# Shaping a minibinder against Herbaspirillum hemerythrin

The binder covers a helical face of a hemerythrin protein from Herbaspirillum, where methionines and other nonpolar side chains lie among polar and charged groups. The binder itself has 69 residues and three helices. All structures and effects on binding described here are computed by a model rather than measured.

Target sequence: MSTSTQERIFAEIEEMVREHQLILEEFARLAVVPPAEFAPVYAGLLGRIEADFRAEESIMEQIDYPDLQNHLRDHAGLLGILHKARPYIDEGDMSFAEMIRASMPMMLVHHMNSMDMLLADAIARFITKDSEHGQ

Starting binder: SDEEADDQWREVFRKMLGEDAEIDDEKFEKLKEIALRMLREVKEVLENGGDVDVAIDLIFKFYDEIMKQ

Predicted structure:
């Protein structure tokens, strides 16, 4: 196996795509869970989002992504909101539960479709350039 | 992929407003305009001092605006 760096990058892209799908599925579940189950489902979803962001950050470092710092700031902002809401959700605050159910998919979809699409383009160019040299 | 983004936005709005909600193209563009305005204002707050409580207040405000559509 002569392209272990490419294999790692492909694996990170696949994980990013899988985590996006799982996040969207979890938001669908959040819409229908009873109030008593909302907090543990939210905790699982927060963990998935953290894993997704960590995987993206790892890829950005591996390819020396120029816009890394802006991406990190966007991640920190989104996580800040999610973490601030956590104690209210744990206490059963219905206003925070409703706000999160409605608003976080909007914020995550926007993040994924704006910043993550640019990252995907950068990854594809990195792999294409490396593939040309490996001829 | 503007098409994939729009599909995701429509699904988000359907879940917010209910499965039976009628979202034609005119209503969709209105909801999307409200959502994008919220996202811009929240980002500005977080970048200009990072007061998450202000950002959360903005999100509640825009949620109420969307639900009135």
């Amino acid at each position: 196996m002569s392209t272990s760096t490419q294999e790692r990058i492909f694996a990170e892209i696949e994980e990013m795509v899988r985590e996006h799908q799982l996040i969207l599925e979890e938001f669908a579940r959040l819409a229908v869970v009873p109030p008593a189950e909302f907090a543990p489902v939210y905790a699982g979803l927060l963990g998935r989002i953290e894993a997704d962001f960590r995987a993206e950050e790892s890829i950005m470092e591996q390819i020396d992504y120029p816009d890394l710092q802006n991406h990190l700031r966007d991640h920190a902002g989104l996580l800040g909101i999610l973490h601030k809401a956590r104690p209210y959700i744990d206490e059963g605050d219905m206003s925070f539960a409703e706000m999160i159910r409605a608003s976080m998919p909007m914020m995550l979809v926007h993040h994924m479709n704006s910043m993550d699409m640019l990252l995907a383009d950068a990854i594809a160019r990195f792999i294409t350039k490396d593939s040309e040299h490996g001829q | 992929s503007d098409e994939e983004a729009d599909d995701q936005w429509r699904e988000v709005f359907r879940k917010m407003l209910g499965e039976d909600a009628e979202i034609d193209d005119e209503k969709f563009e209105k909801l999307k305009e409200i959502a994008l305005r919220m996202l811009r204002e929240v980002k500005e707050v977080l970048e200009n001092g990072g007061d998450v409580d202000v950002a959360i207040d903005l999100i509640f405000k825009f949620y109420d605006e969307i639900m009135k559509q």

Each variant makes one or two swaps in the incumbent, the best binder so far.

## 1. D53P and F60L

What follows when helix 3 takes D53P and F60L? The variant is predicted to bind much more weakly, and the model cannot place it reliably. In the incumbent, D53 forms a salt bridge with target K84, and F60 rests on target S95, F96 and M99. Proline removes the charge and may disturb the helix, while leucine offers less surface than a ring. Either could be responsible.

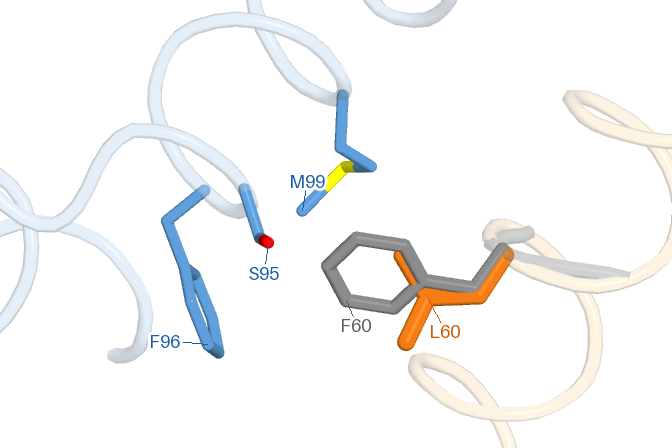
F60L, laid onto the earlier pose, with the old side chain gray, the new one orange and target S95, F96 and M99 blue. Throughout, dashed lines are the polar contacts of just the one model drawn; the text counts only contacts that most of the models share.

## 2. L36I and Y63F

How does L36I in helix 2 fare alongside Y63F in helix 3? The modelled interaction gets weaker. L36 only grazes target H110, and isoleucine finds no lasting partner. Without the tyrosine hydroxyl, F63 still meets target A102 but loses both the hydrogen bond and the packing with E98.

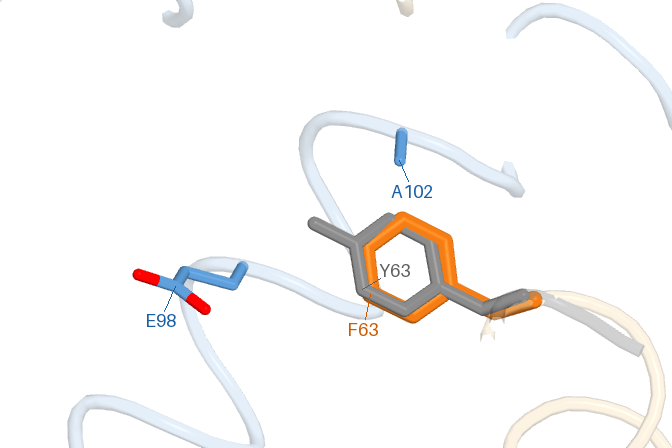
Y63F beside target E98 and A102.

## 3. I56F

What does an aromatic ring do in helix 3, through I56F? The swap is predicted to be deleterious. I56 lies against target K84 and F96, and phenylalanine keeps these while reaching I81, A85 and I100. The contacts do not explain the loss, but they show that touching more of the target need not improve a design.

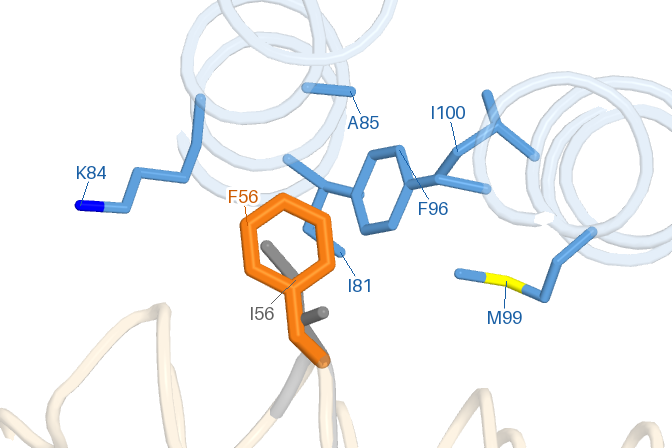
I56F among target I81, K84, A85, F96 and I100.

## 4. Q8M and V12D

How does helix 1 respond to Q8M and V12D? By the model, this variant is far less likely to bind, and no dependable pose emerges. Methionine cannot replace the hydrogen bond from Q8 to target N113, and aspartate puts a charge where V12 meets the nonpolar ring of target P105. Both are plausible costs.

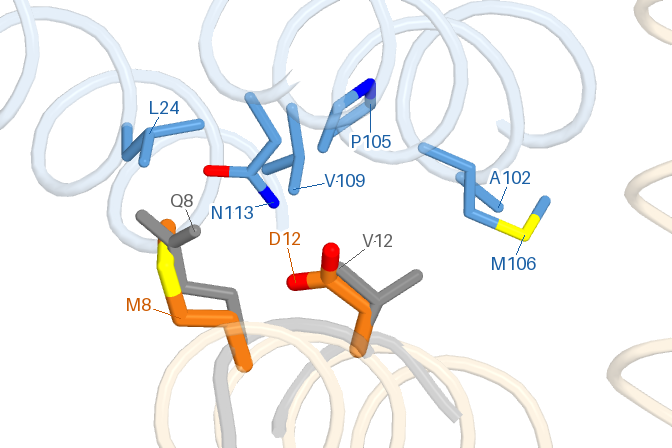
V12D and Q8M near target P105, V109 and N113.

## 5. Y63F

What happens with Y63F alone? Binding is predicted to be weaker. Contact with target E98 again disappears while A102 is retained, and binder A5, W9 and M38 lose some packing. Since only a hydroxyl has been removed, its hydrogen bond to the E98 carboxylate probably helps seat the binder.

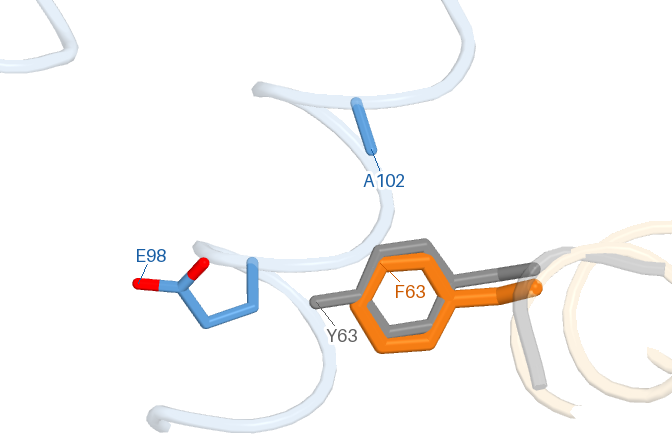
Y63F with target E98 and A102.

## 6. I56A and I59Y

What comes of moving bulk along helix 3 with I56A and I59Y? The pair is predicted to be damaging. A56 keeps target K84 but no longer reaches F96. Y59 spreads beyond target I81 and M99 to F96, I100 and M107, and hydrogen-bonds to S103 and the M99 backbone. However, the pose shifts, and binder A5 and Q8 let go of target N113. Local gains may come at the expense of helix 1.

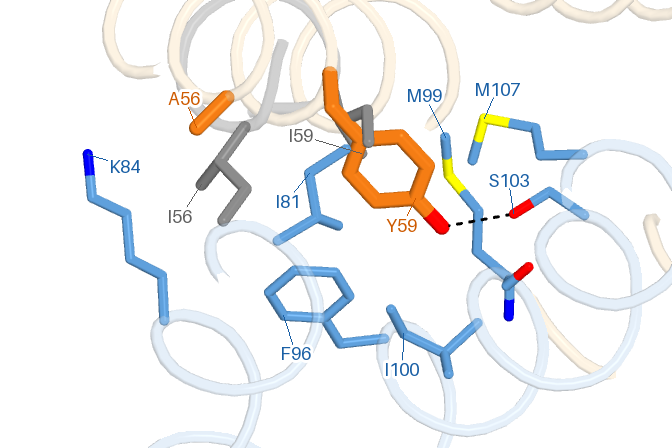
I59Y and I56A, with the old binder laid onto the new pose, near target K84, F96, M99 and S103.

## 7. V12M

Does lengthening a helix 1 side chain with V12M matter? The swap is predicted to be neutral. Methionine keeps valine's contact with target P105 and adds M106 and V109, while binder A5, W9 and M38 give up contacts. These changes may cancel, and the starting design remains the incumbent.

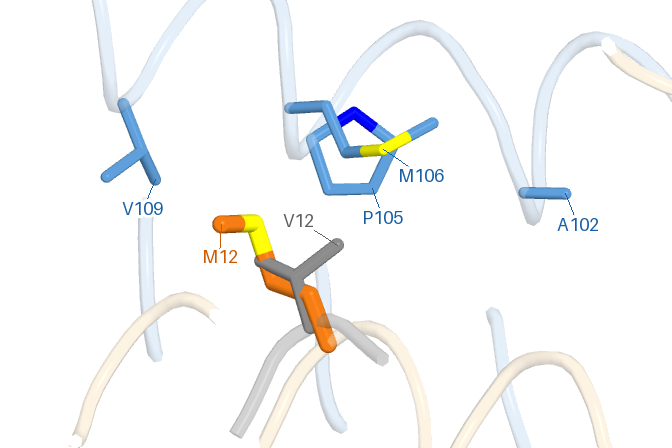
V12M beside target P105, M106 and V109.

## 8. A35D and L39N

What is the effect of making helix 2 more polar with A35D and L39N? The modelled interaction weakens. D35 reaches target M106 and hydrogen-bonds to H110, whereas alanine only brushes M106. N39 keeps leucine's contact with target H110 but loses M107. The new bond may not repay the lost nonpolar packing.

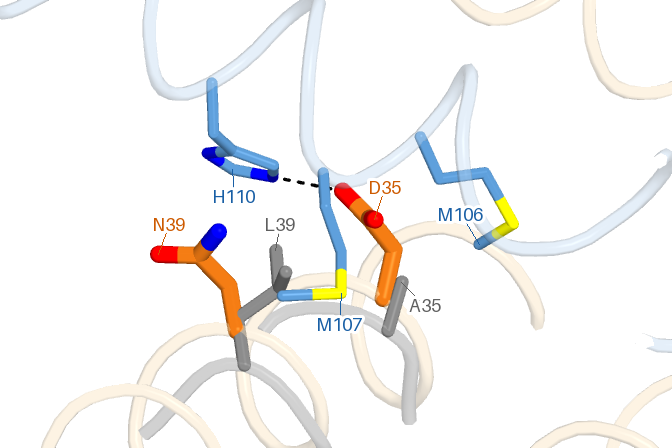
L39N and A35D facing target M106, M107 and H110.

## 9. W9Y and I59Q

How do W9Y in helix 1 and I59Q in helix 3 fare? The variant is predicted to bind more tightly and becomes the incumbent. Y9 retains packing against target M106 and V109, though not H110, and binder F13 now reaches M106. Q59 preserves contact with target I81 and M99 and adds a hydrogen bond to S103. Glutamine may suit a serine set among nonpolar neighbours, but neither swap can be credited separately.

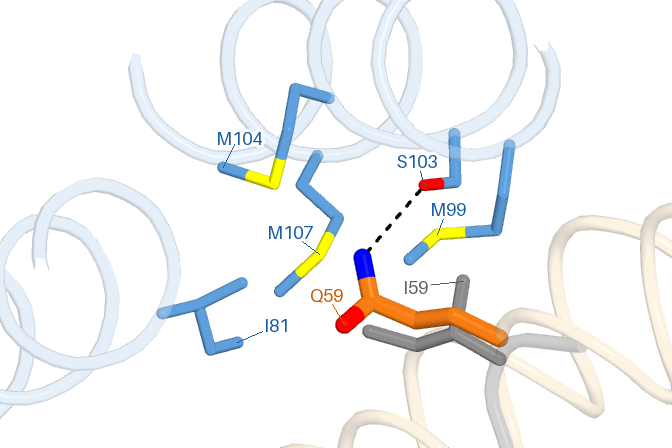
I59Q among target I81, M99 and S103.

## 10. M16I

What does a branched side chain bring to helix 1, through M16I? The modelled interaction gets stronger, and the swap is kept. Both residues rest on target A102, so the contacts leave the gain unexplained.

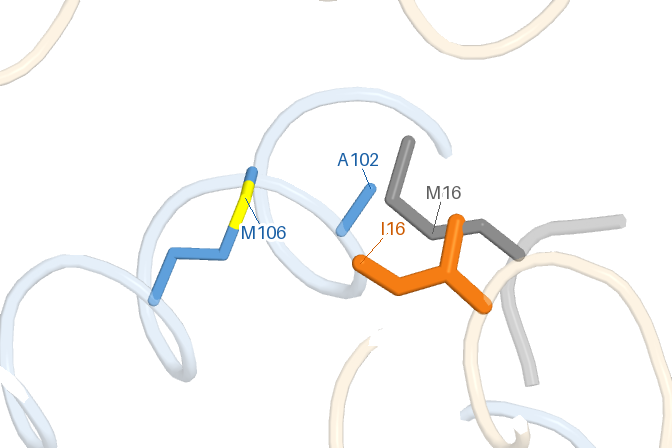
M16I near target A102 and M106.

## 11. F60Y

What results from adding a hydroxyl in helix 3 with F60Y? The model makes this variant less likely to bind. The ring stays on target F96 and M99 but loses S95. A polar tip may be poorly accommodated on this largely nonpolar patch.

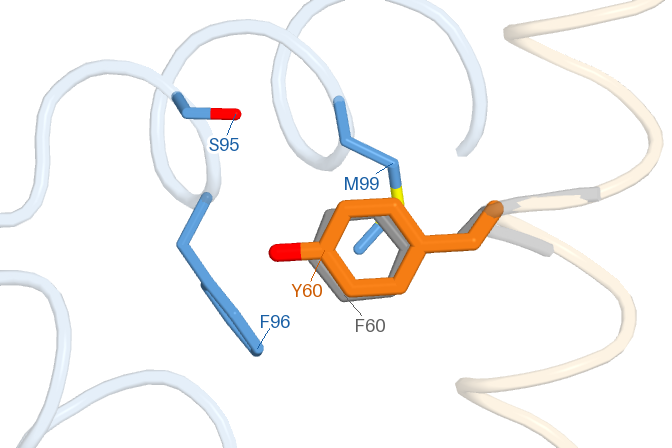
F60Y against target S95, F96 and M99.

## 12. K43M

How does removing a charge from helix 2 with K43M play out? It is predicted to be deleterious. Lysine scarcely reaches target D74, whereas methionine lies against it. Opposite charges attract even without close contact, so the swap may trade a useful attraction for an ill-matched nonpolar neighbour.

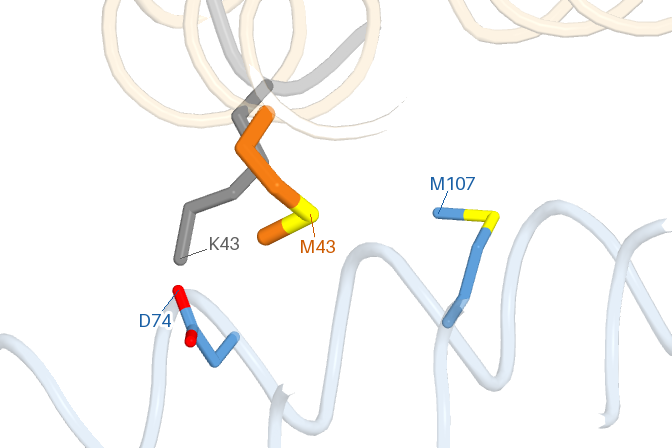
K43M near target D74 and M107.

## 13. A5R and L46R

What do arginines do in helices 1 and 2, through A5R and L46R? Predicted binding is far weaker, and the binder's placement becomes uncertain. In the incumbent, A5 sits against target N113 and L46 against G77. Alanine and glycine let helices approach closely, so a long charged side chain may fit badly at either site.

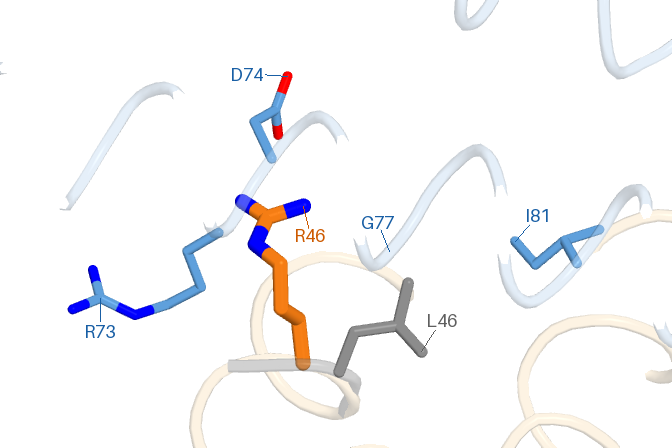
L46R, laid onto the earlier pose, near target R73, D74, G77 and I81.

## 14. M38H and Q59M

What happens when M38H in helix 2 accompanies Q59M in helix 3? Together they are predicted to be damaging. H38 gives up methionine's packing against target S103 and M107. M59 adds contacts with target M104 and M107 and has a backbone hydrogen bond to S103, but lacks glutamine's amide. The loss could arise at either position.

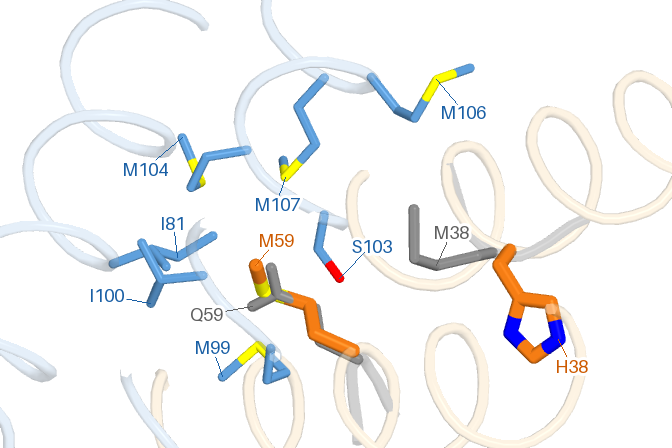
Q59M and M38H around target M99, S103, M104 and M107.

## 15. E47W and F60Q

How does the design fare with E47W in helix 2 and F60Q in helix 3? It is predicted to bind more weakly. Where E47 only skims target R73, tryptophan covers N70, R73, D74 and M115 and hydrogen-bonds to D74. Q60, however, loses target S95 and F96, keeping only M99. New contacts at the edge may not compensate for losing the F60 ring.

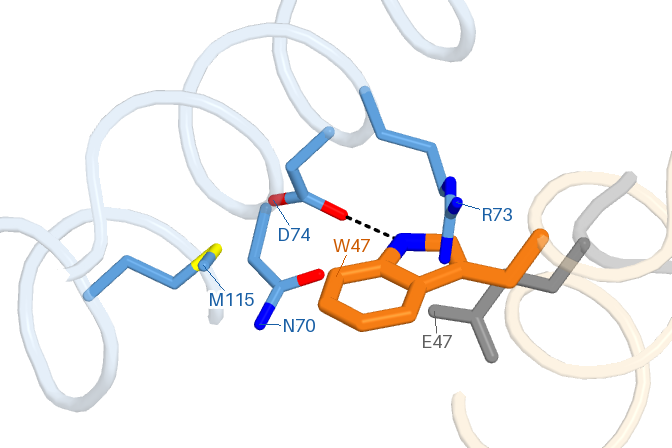
E47W beside target N70, R73, D74 and M115.

## 16. K15Q and I56F

What follows when K15Q in helix 1 is paired with I56F in helix 3? The pair is predicted to be advantageous, and both swaps join the incumbent. Q15 keeps target A28 and adds target A31, a nonpolar spot that may prefer an uncharged neighbour. F56 adds target A85 and M99 to K84 and F96. Because I56F alone is unfavorable in the starting design, either K15Q carries this gain or the intervening swaps, perhaps nearby I59Q, change how the ring fits.

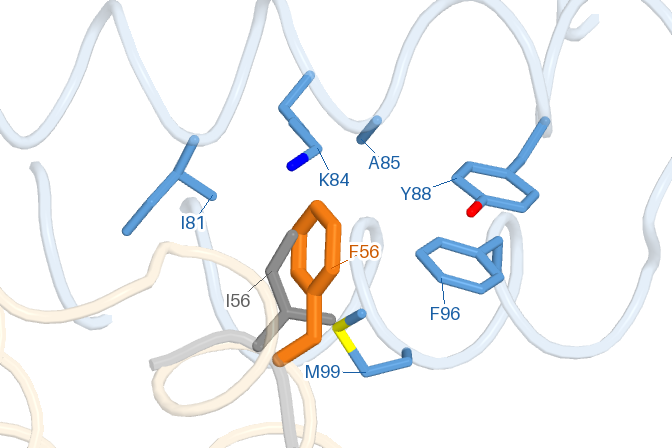
I56F among target K84, A85, Y88, F96 and M99.

## 17. I16V and A35Q

What do I16V in helix 1 and A35Q in helix 2 do together? The modelled interaction becomes much weaker. V16 meets target M106 instead of A102, while Q35 keeps alanine's contact with M106 and hydrogen-bonds to its backbone. Binder Y9 loses target M106, and binder F62 loses A102 and S103. This repacking may account for the drop, though either swap could drive it.

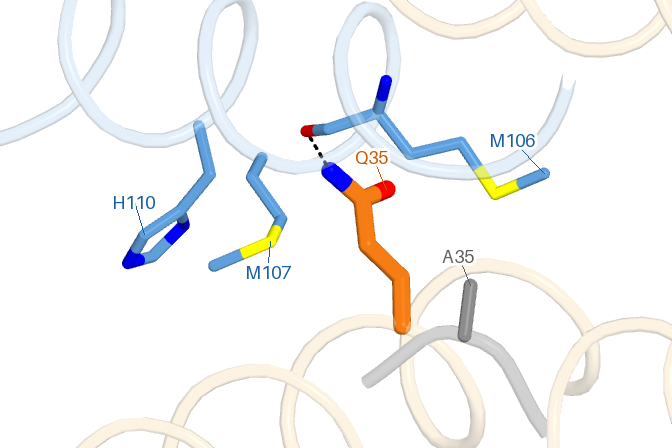
A35Q beside target M106, M107 and H110.

## 18. E29R and V52L

What is the effect of E29R in helix 2 with V52L in helix 3? The pair is predicted to be tolerated, with no clear gain, so the incumbent stays. Binder position 29 has no stable contact with either charge. L52 keeps target K84 and exchanges I81 for G80, apparently an even trade.

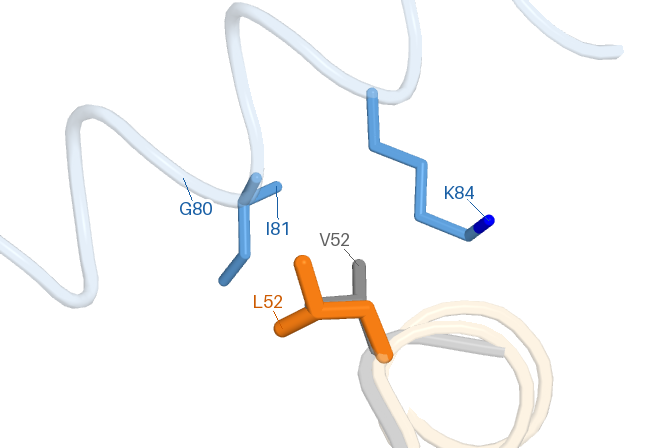
V52L near target G80, I81 and K84.

## What this target wants from a binder

The best design is variant 16, which carries W9Y, K15Q, M16I, I56F and I59Q and is predicted to bind much more tightly than the start.

Final binder: SDEEADDQYREVFRQILGEDAEIDDEKFEKLKEIALRMLREVKEVLENGGDVDVAFDLQFKFYDEIMKQ

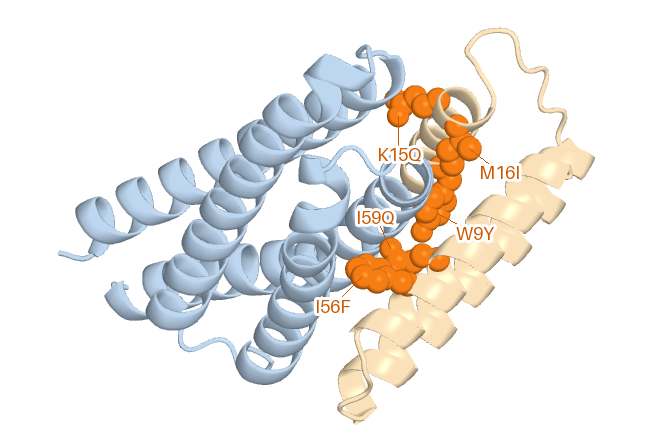
The final complex, with the target pale blue, the binder pale orange and side chains that differ from the start as orange spheres.

On binder helix 3, the predictions favor phenylalanine at 60 against target S95, F96 and M99, and tyrosine at 63 to hydrogen-bond with E98. Single swaps support both. Q59 bonding to target S103, F56 against F96, and D53 pairing with K84 have support only in combinations.

On helix 1, they favor isoleucine over methionine at 16, against target A102, and accept valine or methionine at 12, over P105. The best design also has a small A5 and a hydrogen-bonding Q8 at target N113, Y9 on target M106 and V109 with a hydrogen bond to H110, and Q15 by target A28 and A31. On helix 2, they favor lysine at 43 near target D74, while paired swaps suggest keeping A35, M38, L39 and L46 nonpolar.

The predictions argue against removing the Y63 hydroxyl or adding one to F60 and, less certainly, against proline at 53 or charges at 5, 12 and 46. Extra contacts and hydrogen bonds are an unreliable guide, so each swap is best judged in the design that will carry it.